# Fitting a minibinder to ribosome-binding factor A

An exposed strand edge poses a double chemical problem: its backbone needs hydrogen-bond partners, while the greasy side chains around it need cover from water. This site on ribosome-binding factor A from Bacteroidota offers such an edge, flanked by helices that mix hydrophobic and polar residues.

Target sequence: METKRQQKVARLLQKELAEIFQNETHLTSNQDLITVTQVNISKDLSVVRVFLSIFSTKDKMLTLNLINDKKKEIRFKLGQRIKNQLRAVPELIFYLDDTLDHLENIDNLLKK

Starting binder, 91 residues: SFKELIKKVEKLAEKAFKELFPEEKLKLEIKKGKSDREVIVKVNLNDDTFLIRLQISKDGKNFVAIPEGNNHPAGITVAIIRILVFLLKNQ

In silico complex, binder last:
């Protein structure tokens, strides 16, 4: 369903958003693992949906809330990073990807 | 050394993965990325190959992961990422 341009832009945004999360430690609640599992962009490139798998020793909802509270800052930093590649910075919508909620056995294996 | 750490992490991760997913075949190859805060993990999972870009925050306490390529099953891929991050933090 996505055009080749949509796919190319989505991969760019996935990479650039991950680098923002890497460099902006105030967007997380320390000792978080954030996986950007999927990025979908609209046909007109105006809205991007970002799917995050969050593993946190504390509360993954706290991390998601921090990210949502900082959405405007994230969008501004994204704009700085992509200014030479896109004419407009898309609006951002963040979703939890909870496909791994059933992986409690990983925690048990890694506890030693 | 970095090479000794990486070889140890690869072997331990493959062992841990086998305990969680005994019907799956996993081979990992970890290399440095573009910076000191990035590694590229080549994943051979059964007959499929894909990459994981794993990035470490400036303070070393947070990780950001990006699976890349075709045919990466989301659940197993995130499991591999969690195992790798745990091992990298505790070695």
């Amino acid at each position: 369903m996505e055009t080749k341009r949509q796919q190319k832009v989505a991969r760019l945004l996935q990479k650039e958003l991950a680098e923002i999360f890497q460099n902006e430690t105030h967007l997380t609640s320390n000792q978080d693992l954030i996986t950007v599992t999927q990025v979908n962009i609209s046909k007109d490139l105006s809205v991007v949906r970002v799917f995050l798998s969050i593993f946190s020793t504390k509360d993954k909802m706290l991390t998601l809330n921090l990210i949502n509270d900082k959405k405007k800052e994230i969008r501004f930093k994204l704009g700085q990073r992509i200014k030479n590649q896109l004419r407009a910075v898309p609006e951002l919508i963040f979703y939890l990807d909870d496909t791994l909620d059933h992986l409690e056995n990983i925690d048990n294996l890694l506890k030693k | 050394s970095f090479k000794e750490l990486i070889k140890k992490v690869e072997k331990l991760a493959e062992k841990a993965f086998k305990e969680l997913f005994p019907e799956e075949k996993l081979k990992l190859e970890i290399k440095k990325g573009k910076s000191d805060r990035e590694v590229i993990v080549k994943v051979n999972l059964n007959d499929d190959t894909f990459l994981i870009r794993l990035q470490i925050s400036k303070d070393g306490k947070n990780f950001v992961a990006i699976p890349e390529g075709n045919n990466h099953p989301a659940g197993i891929t995130v499991a591999i990422i969690r195992i790798l991050v745990f091992l990298l933090k505790n070695q």

The binder's fourth strand pairs with the target's edge at D32, I34 and V36. Its third and fourth strands face the target helix bearing A18 and Q22, and its helices reach the target's C-terminal helix around I106.

Every structure here, and every gain, loss or tie, is computed rather than measured. Each step mutates the current lead, meaning the best design so far.

## Step 1: K89R

What happens to binding in the K89R variant? It is predicted to go up, and K89R is carried forward.

K89, on the binder's second helix, only grazes target Q31. Arginine rests against that residue and hydrogen-bonds to its backbone, although binder K61 loses its own backbone bond there. The broad guanidinium group probably reaches the backbone more readily than lysine's amine.

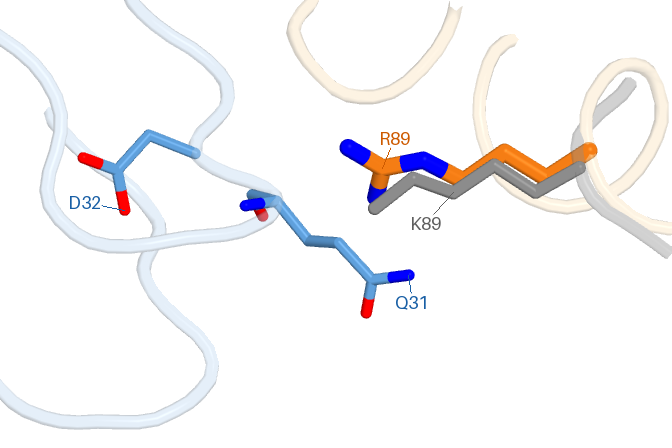
K89R near target Q31 and D32, with the old side chain gray, the new one orange and target residues blue. Dashes in these pictures mark polar contacts in a single prediction; the text follows the consensus of the predictions, so the two can differ.

## Step 2: V64A

Is V64A a help, a hindrance or neither for binding? The prediction is a major hindrance, so the current lead stands.

V64, on the binder's fourth strand, nestles against target A18, F21 and Q22. With alanine, the binder cannot be placed on the target with confidence. Valine's branches likely fill a hydrophobic hollow that a lone methyl group leaves empty.

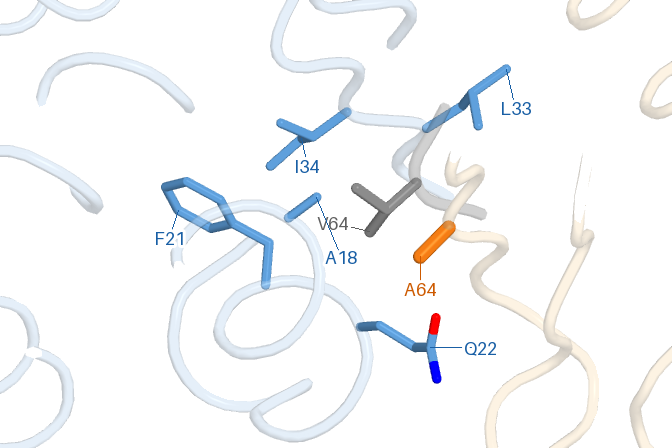
V64A beside target A18, F21, Q22, L33 and I34.

## Step 3: Q55F

If Q55F goes into the binder, is the complex more or less stable? It is modelled as more stable, and Q55F joins the current lead.

Glutamine at this third-strand position touches target Q22. Phenylalanine spreads across target A18, E19 and Q22, while binder I66 shifts from target A18 to K15 and V36. The flat ring plausibly covers the alanine and the carbon stems of its polar neighbors.

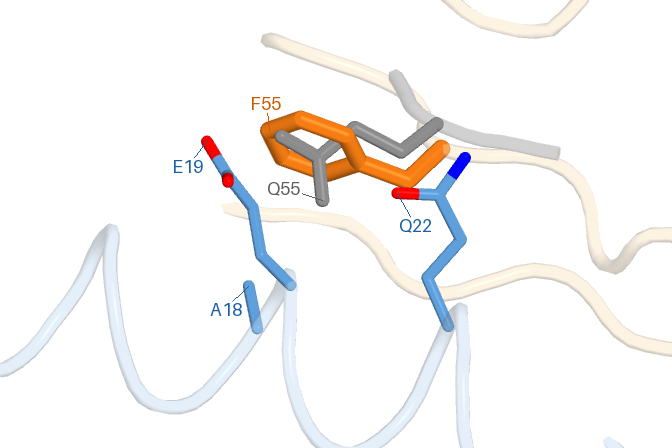
Q55F facing target A18, E19 and Q22.

## Step 4: F86Y

Does F86Y hurt the binder's grip on the target? No, binding is expected to hold steady, and the mutation is not kept.

F86, on the binder's second helix, lies against target D107 and L110. Tyrosine meets target L110 and K111 instead, and binder R82 loses touch with target I106. Either ring seems able to cover the leucine.

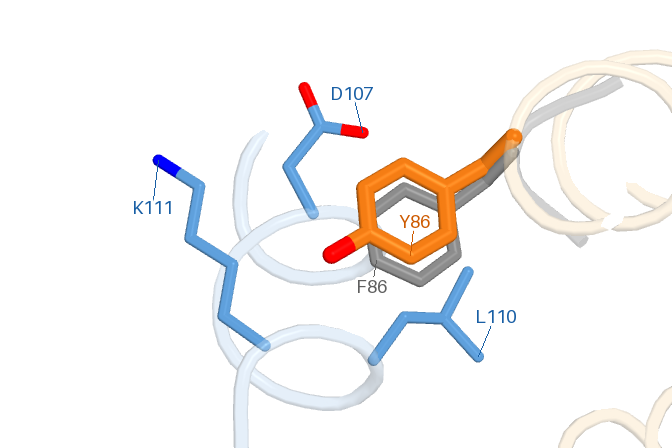
F86Y near target D107, L110 and K111.

## Step 5: R37N/F86Y

How does binding respond to R37N/F86Y? It is predicted to fall, and the pair is dropped.

Binder loop residue R37 uses its backbone to hydrogen-bond with target Q22. Asparagine also bonds to that glutamine, and binder Y86 bonds to the backbone of target L110, but binder I56 loses its backbone bond to target Q22. Since F86Y alone is neutral, R37N is the likelier cause.

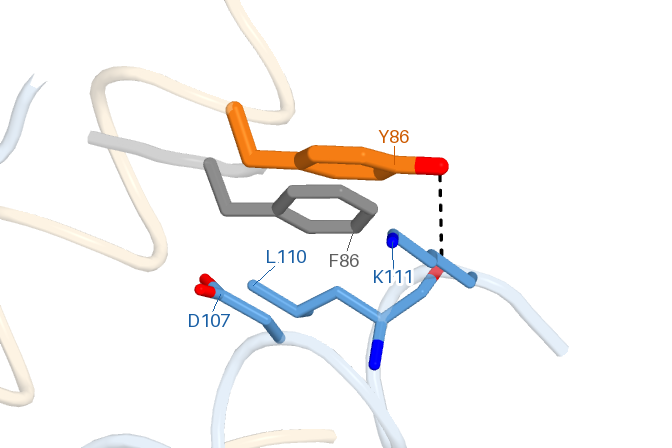
The F86Y half of the pair, with target D107, L110 and K111.

## Step 6: R37N/P67M

What is the verdict on R37N/P67M: help, hindrance or neither? It is a large hindrance to predicted binding, and neither mutation stays.

Binder N37 hardly reaches target Q22, where arginine makes a backbone hydrogen bond. On the binder's fourth strand, methionine keeps proline's contact with target T37, while neighboring binder I66 leaves target K15. This step cannot divide the blame.

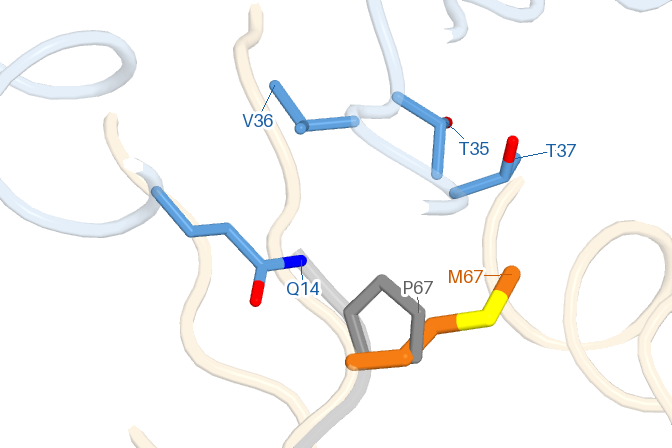
P67M, from the pair, near target Q14, T35, V36 and T37.

## Step 7: P67M

With P67M alone, is the complex more or less stable? It is computed to be less stable, so proline remains.

Contact with target T37 gives way to a hydrogen bond from the methionine backbone to target Q14. Proline's rigid ring may hold the strand in a shape worth more than that bond. The milder loss than in step 6 suggests that R37N adds a cost of its own.

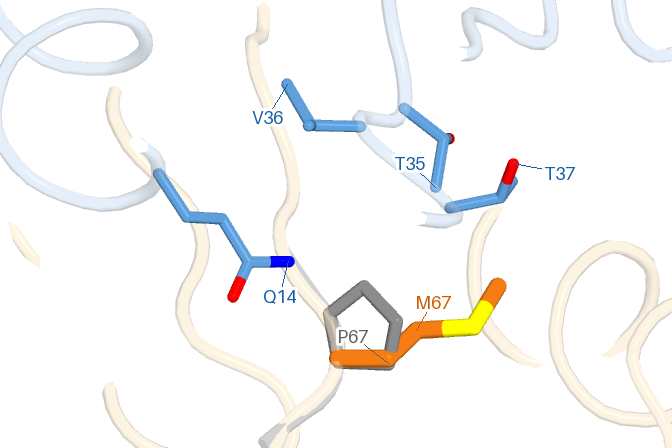
P67M with target Q14 and T35 through T37.

## Step 8: A79Y

Would A79Y loosen the binder's grip? Yes, predicted binding weakens, and alanine stays.

A79, on the binder's second helix, has no lasting target contact. Tyrosine reaches target L100, L103 and I106 and hydrogen-bonds to the L100 backbone. These attractive-looking contacts do not explain the loss, though fitting in so large a ring may cause strain.

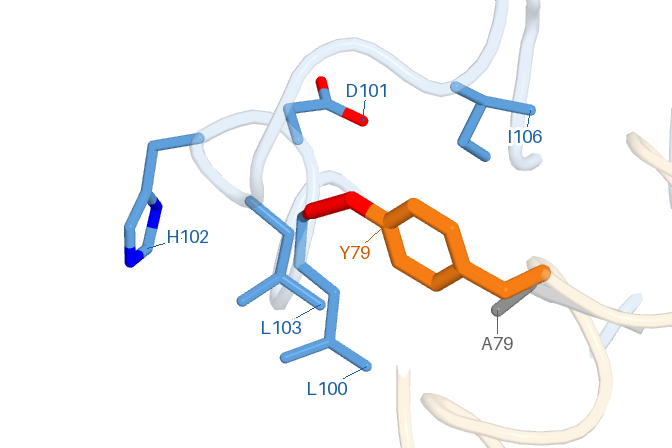
A79Y beside target L100 through L103 and I106.

## Step 9: I76S

What does I76S do to binding? Modelled binding goes down, leaving the current lead unchanged.

Neither residue at this second-helix position steadily touches the target. Elsewhere, binder I66 trades target K15 for A18, and binder P67 and P73 meet target T35 and T37, respectively. The contacts offer no clear cause, so the effect may be indirect.

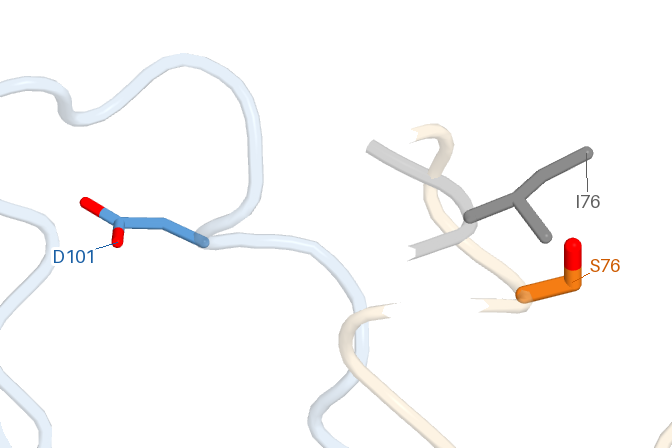
I76S shown with target D101.

## Step 10: S57G

Does S57G help binding, hinder it or do neither? It hinders predicted binding and is set aside.

Binder S57 sits in a loop and brushes target Q22 and T25, whereas glycine brushes only Q22. With so little contact at stake, the cost may come from glycine's flexibility right beside binder I56, whose backbone bonds to target Q22.

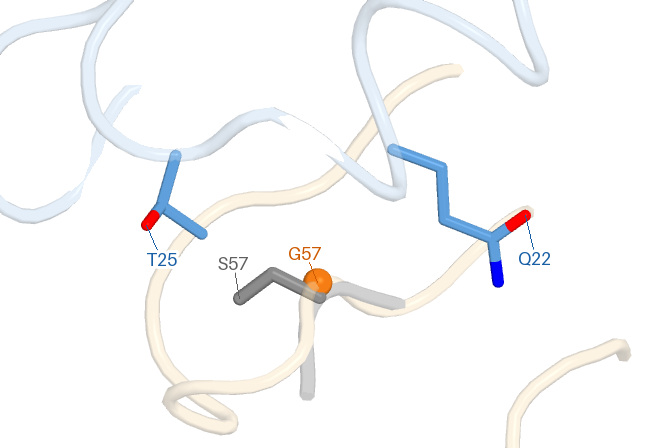
S57G near target Q22 and T25.

## Step 11: K7E/V64K

If the binder takes on K7E/V64K, does the complex gain or lose stability? It is predicted to lose a great deal, and both mutations are discarded.

No reliable bound arrangement emerges. K7, on the binder's first helix, has no steady target contact, while binder V64 sits against target A18, F21 and Q22. A long, charged lysine probably suits that hollow poorly, consistent with the sensitivity seen in step 2, although K7E may contribute.

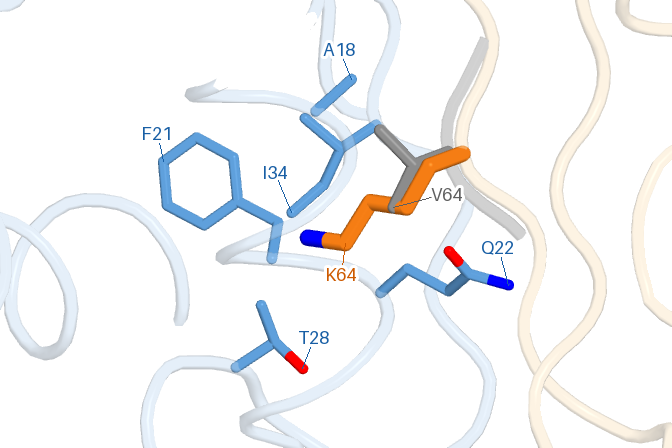
V64K, overlaid on the earlier design's pose, near target A18, F21, Q22, T28 and I34.

## Step 12: F55H/G75H

Does F55H/G75H harm the binder's hold? Yes, binding is expected to weaken sharply, so the current lead stands.

Binder H55 hydrogen-bonds to target Q22 but gives up phenylalanine's cover of target A18 and E19, and binder R37 loses its bond to target Q22. On the second helix, binder H75 newly touches target L100. Lost hydrophobic cover and crowding where glycine sat are both plausible causes.

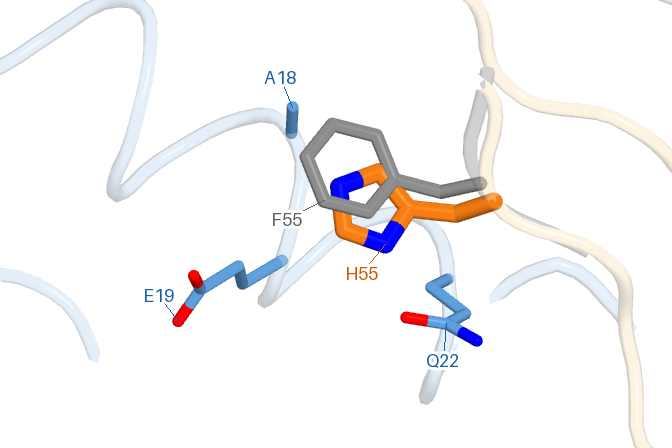
F55H facing target A18, E19 and Q22.

## Step 13: K8M/L20I

What happens to binding with K8M/L20I? It is predicted to stay put, and the pair is not adopted.

Both positions lie on the binder's first helix. Position 8 makes no regular target contact before or after, and isoleucine at 20 meets target I106 and L109 just as leucine does. This patch appears to accept either shape.

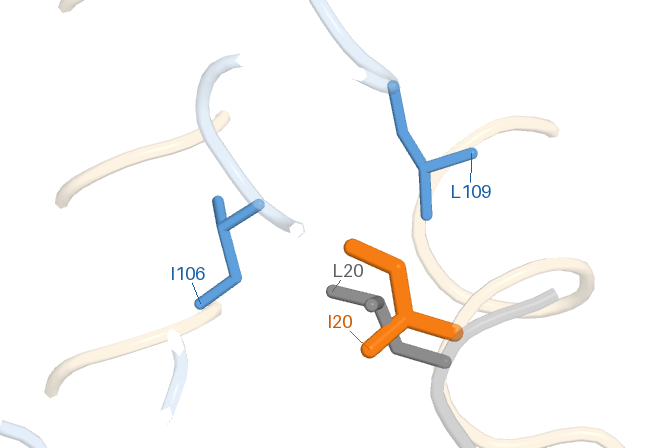
L20I against target I106 and L109.

## Step 14: I76R/I81A

Is I76R/I81A a help, a hindrance or neither? It helps computed binding, and both mutations enter the current lead.

On the binder's second helix, position 76 still lacks steady target contact. Binder I81 presses on target L33, whereas alanine only skims L33 and T35. Meanwhile, binder A74, V78 and R82 gain contact with target T37, T35 and L103, respectively. Less bulk may let the helix settle closer, but this step isolates neither mutation.

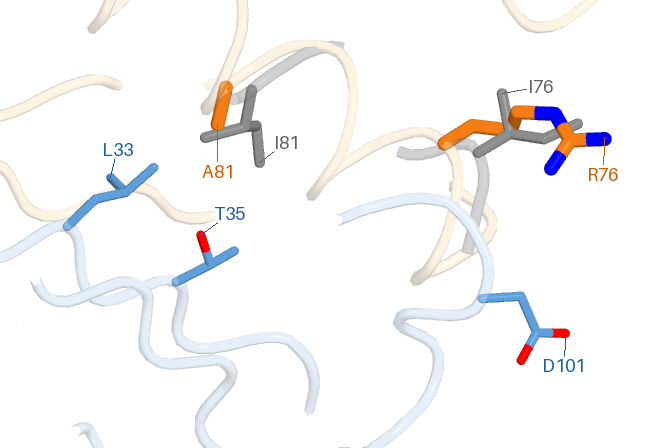
I81A and I76R with target L33, T35 and D101.

## Step 15: R37N/D59N

Is the complex more or less stable with R37N/D59N? It is modelled as far less stable, and the pair is dropped.

Binder N37 hydrogen-bonds to target Q22, but binder I56 loses its backbone bond there, as in step 5. Binder loop position 59 swaps a faint touch on target T25 for one on H26. Disturbed bonding around target Q22 is a reasonable suspect, though the lost aspartate charge could also matter.

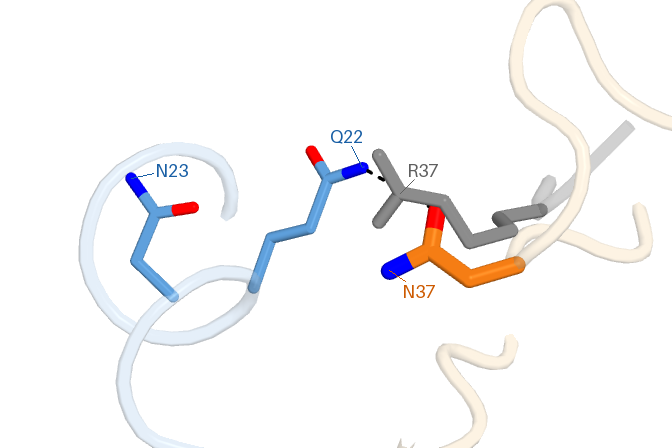
R37N beside target Q22 and N23.

## Step 16: N62F

Would N62F hurt the binder's grip? Yes, severely, according to the prediction, so asparagine stays.

Binder N62, in the loop entering the fourth strand, hydrogen-bonds to the backbone of target Q31 and D32. The phenylalanine variant finds no dependable position on the target. Its ring is bulkier and cannot make those bonds, which may upset the adjoining strand pairing.

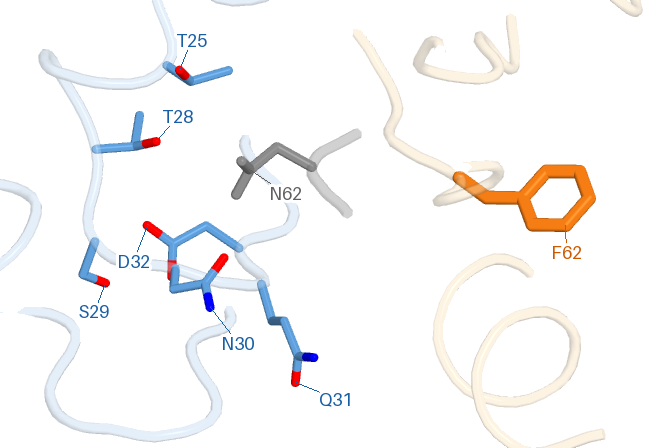
N62F, overlaid on the earlier design's pose, near target T25 and T28 through D32.

## Step 17: L20Y/F63L

Where does binding go with L20Y/F63L? It is predicted to drop steeply, and neither mutation is kept.

In the current lead, binder L20 touches target N105, I106 and L109, while binder F63 pairs with the backbone of target D32 and I34 and covers L33. The variant's placement is too uncertain to read contacts from. Tyrosine may crowd the helical patch, leucine may support the strand less well, or both.

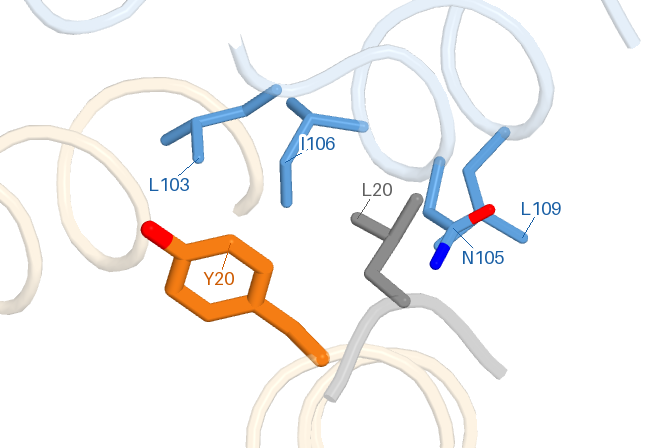
L20Y near target L103, N105, I106 and L109.

## Step 18: A16K/A81I

How does A16K/A81I rate: help, hindrance or neither? It is a hindrance to modelled binding, so the current lead holds.

On the binder's first helix, A16 scarcely meets target L109 and L110, while lysine leans on L110. Restored binder I81 regains target L33, but binder A74 loses target T37 and binder V78 loses target T35 and S53. Part of the rearrangement from step 14 thus appears undone.

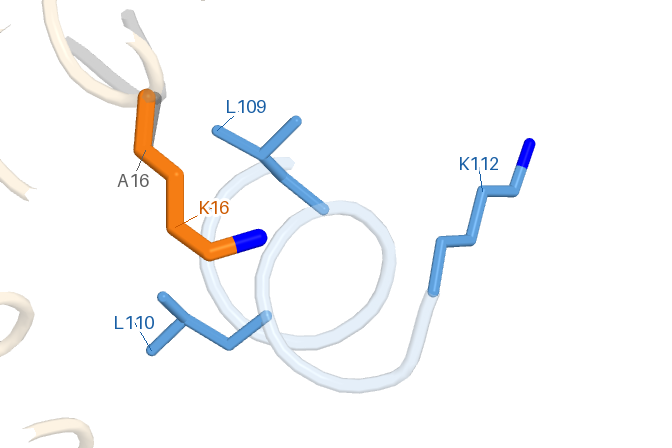
A16K beside target L109, L110 and K112.

## Step 19: A81I

If only A81I goes in, is the complex more or less stable? It is predicted to be much less stable, and alanine is retained.

Isoleucine again presses on target L33, and binder A74 and V78 lose target T37 and T35. New hydrogen bonds from binder P67 and R89 apparently fail to compensate. With binder R76 unchanged, this isolates the value of alanine at 81 and suggests that isoleucine props the helix away. It also implies that A16K softens the loss in step 18.

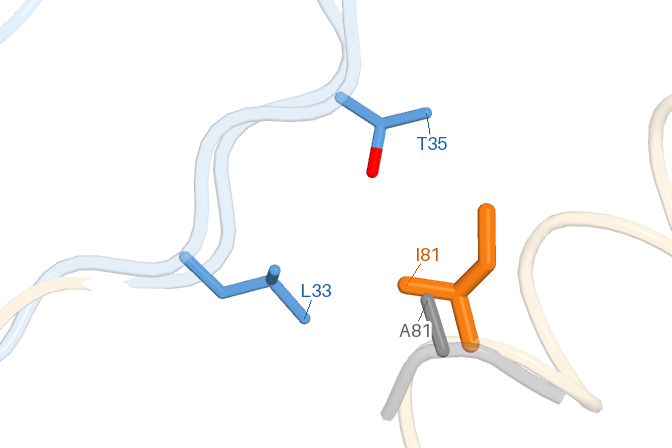
A81I against target L33 and T35.

## The resulting design

The best design overall carries Q55F/I76R/I81A/K89R. It is predicted to bind far better than the starting binder, and its interface is modelled with confidence.

Final sequence: SFKELIKKVEKLAEKAFKELFPEEKLKLEIKKGKSDREVIVKVNLNDDTFLIRLFISKDGKNFVAIPEGNNHPAGRTVAIARILVFLLRNQ

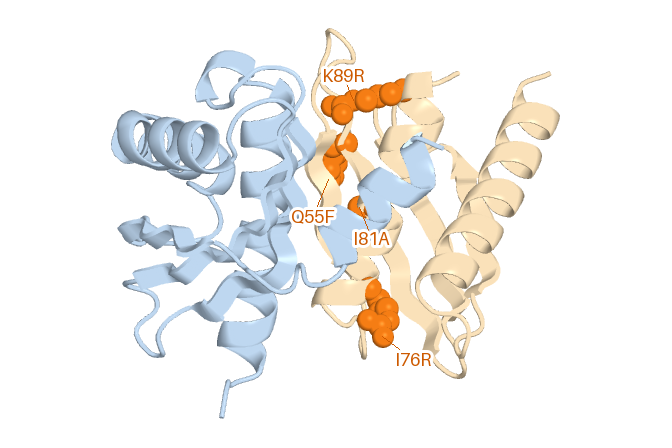
The whole final complex, with the target pale blue, the binder pale orange and side chains that differ from the start as orange spheres.

## What this target wants from a binder

The predictions favor a paired strand at the center, with the backbone of binder F63 and A65 bonded to target D32, I34 and V36. Around it, they prefer a hydrogen-bonding asparagine at binder position 62, a branched hydrophobic valine at 64 and proline at 67. A nonpolar aromatic ring at binder position 55 suits the helix around target A18, while the backbones of binder R37 and I56 hold target Q22.

On the binder's second helix, they favor a small residue at 81, which appears to let binder A74 and V78 reach the target strand, and arginine at 89 for the backbone of target Q31. Binder R82, never varied, forms a salt bridge with target D107. The target's C-terminal helix takes hydrophobic cover, with leucine or isoleucine at binder position 20 and phenylalanine or tyrosine at 86. Binder R76 has no separately demonstrated benefit.

The predictions disfavor alanine and probably lysine at binder position 64, phenylalanine at 62, glycine at 57, serine at 76 and added bulk at 79 or 81. Every combination containing R37N also fares worse. A side chain that makes new contacts can still lower predicted binding, so each mutation is best judged by its effect on the whole interface.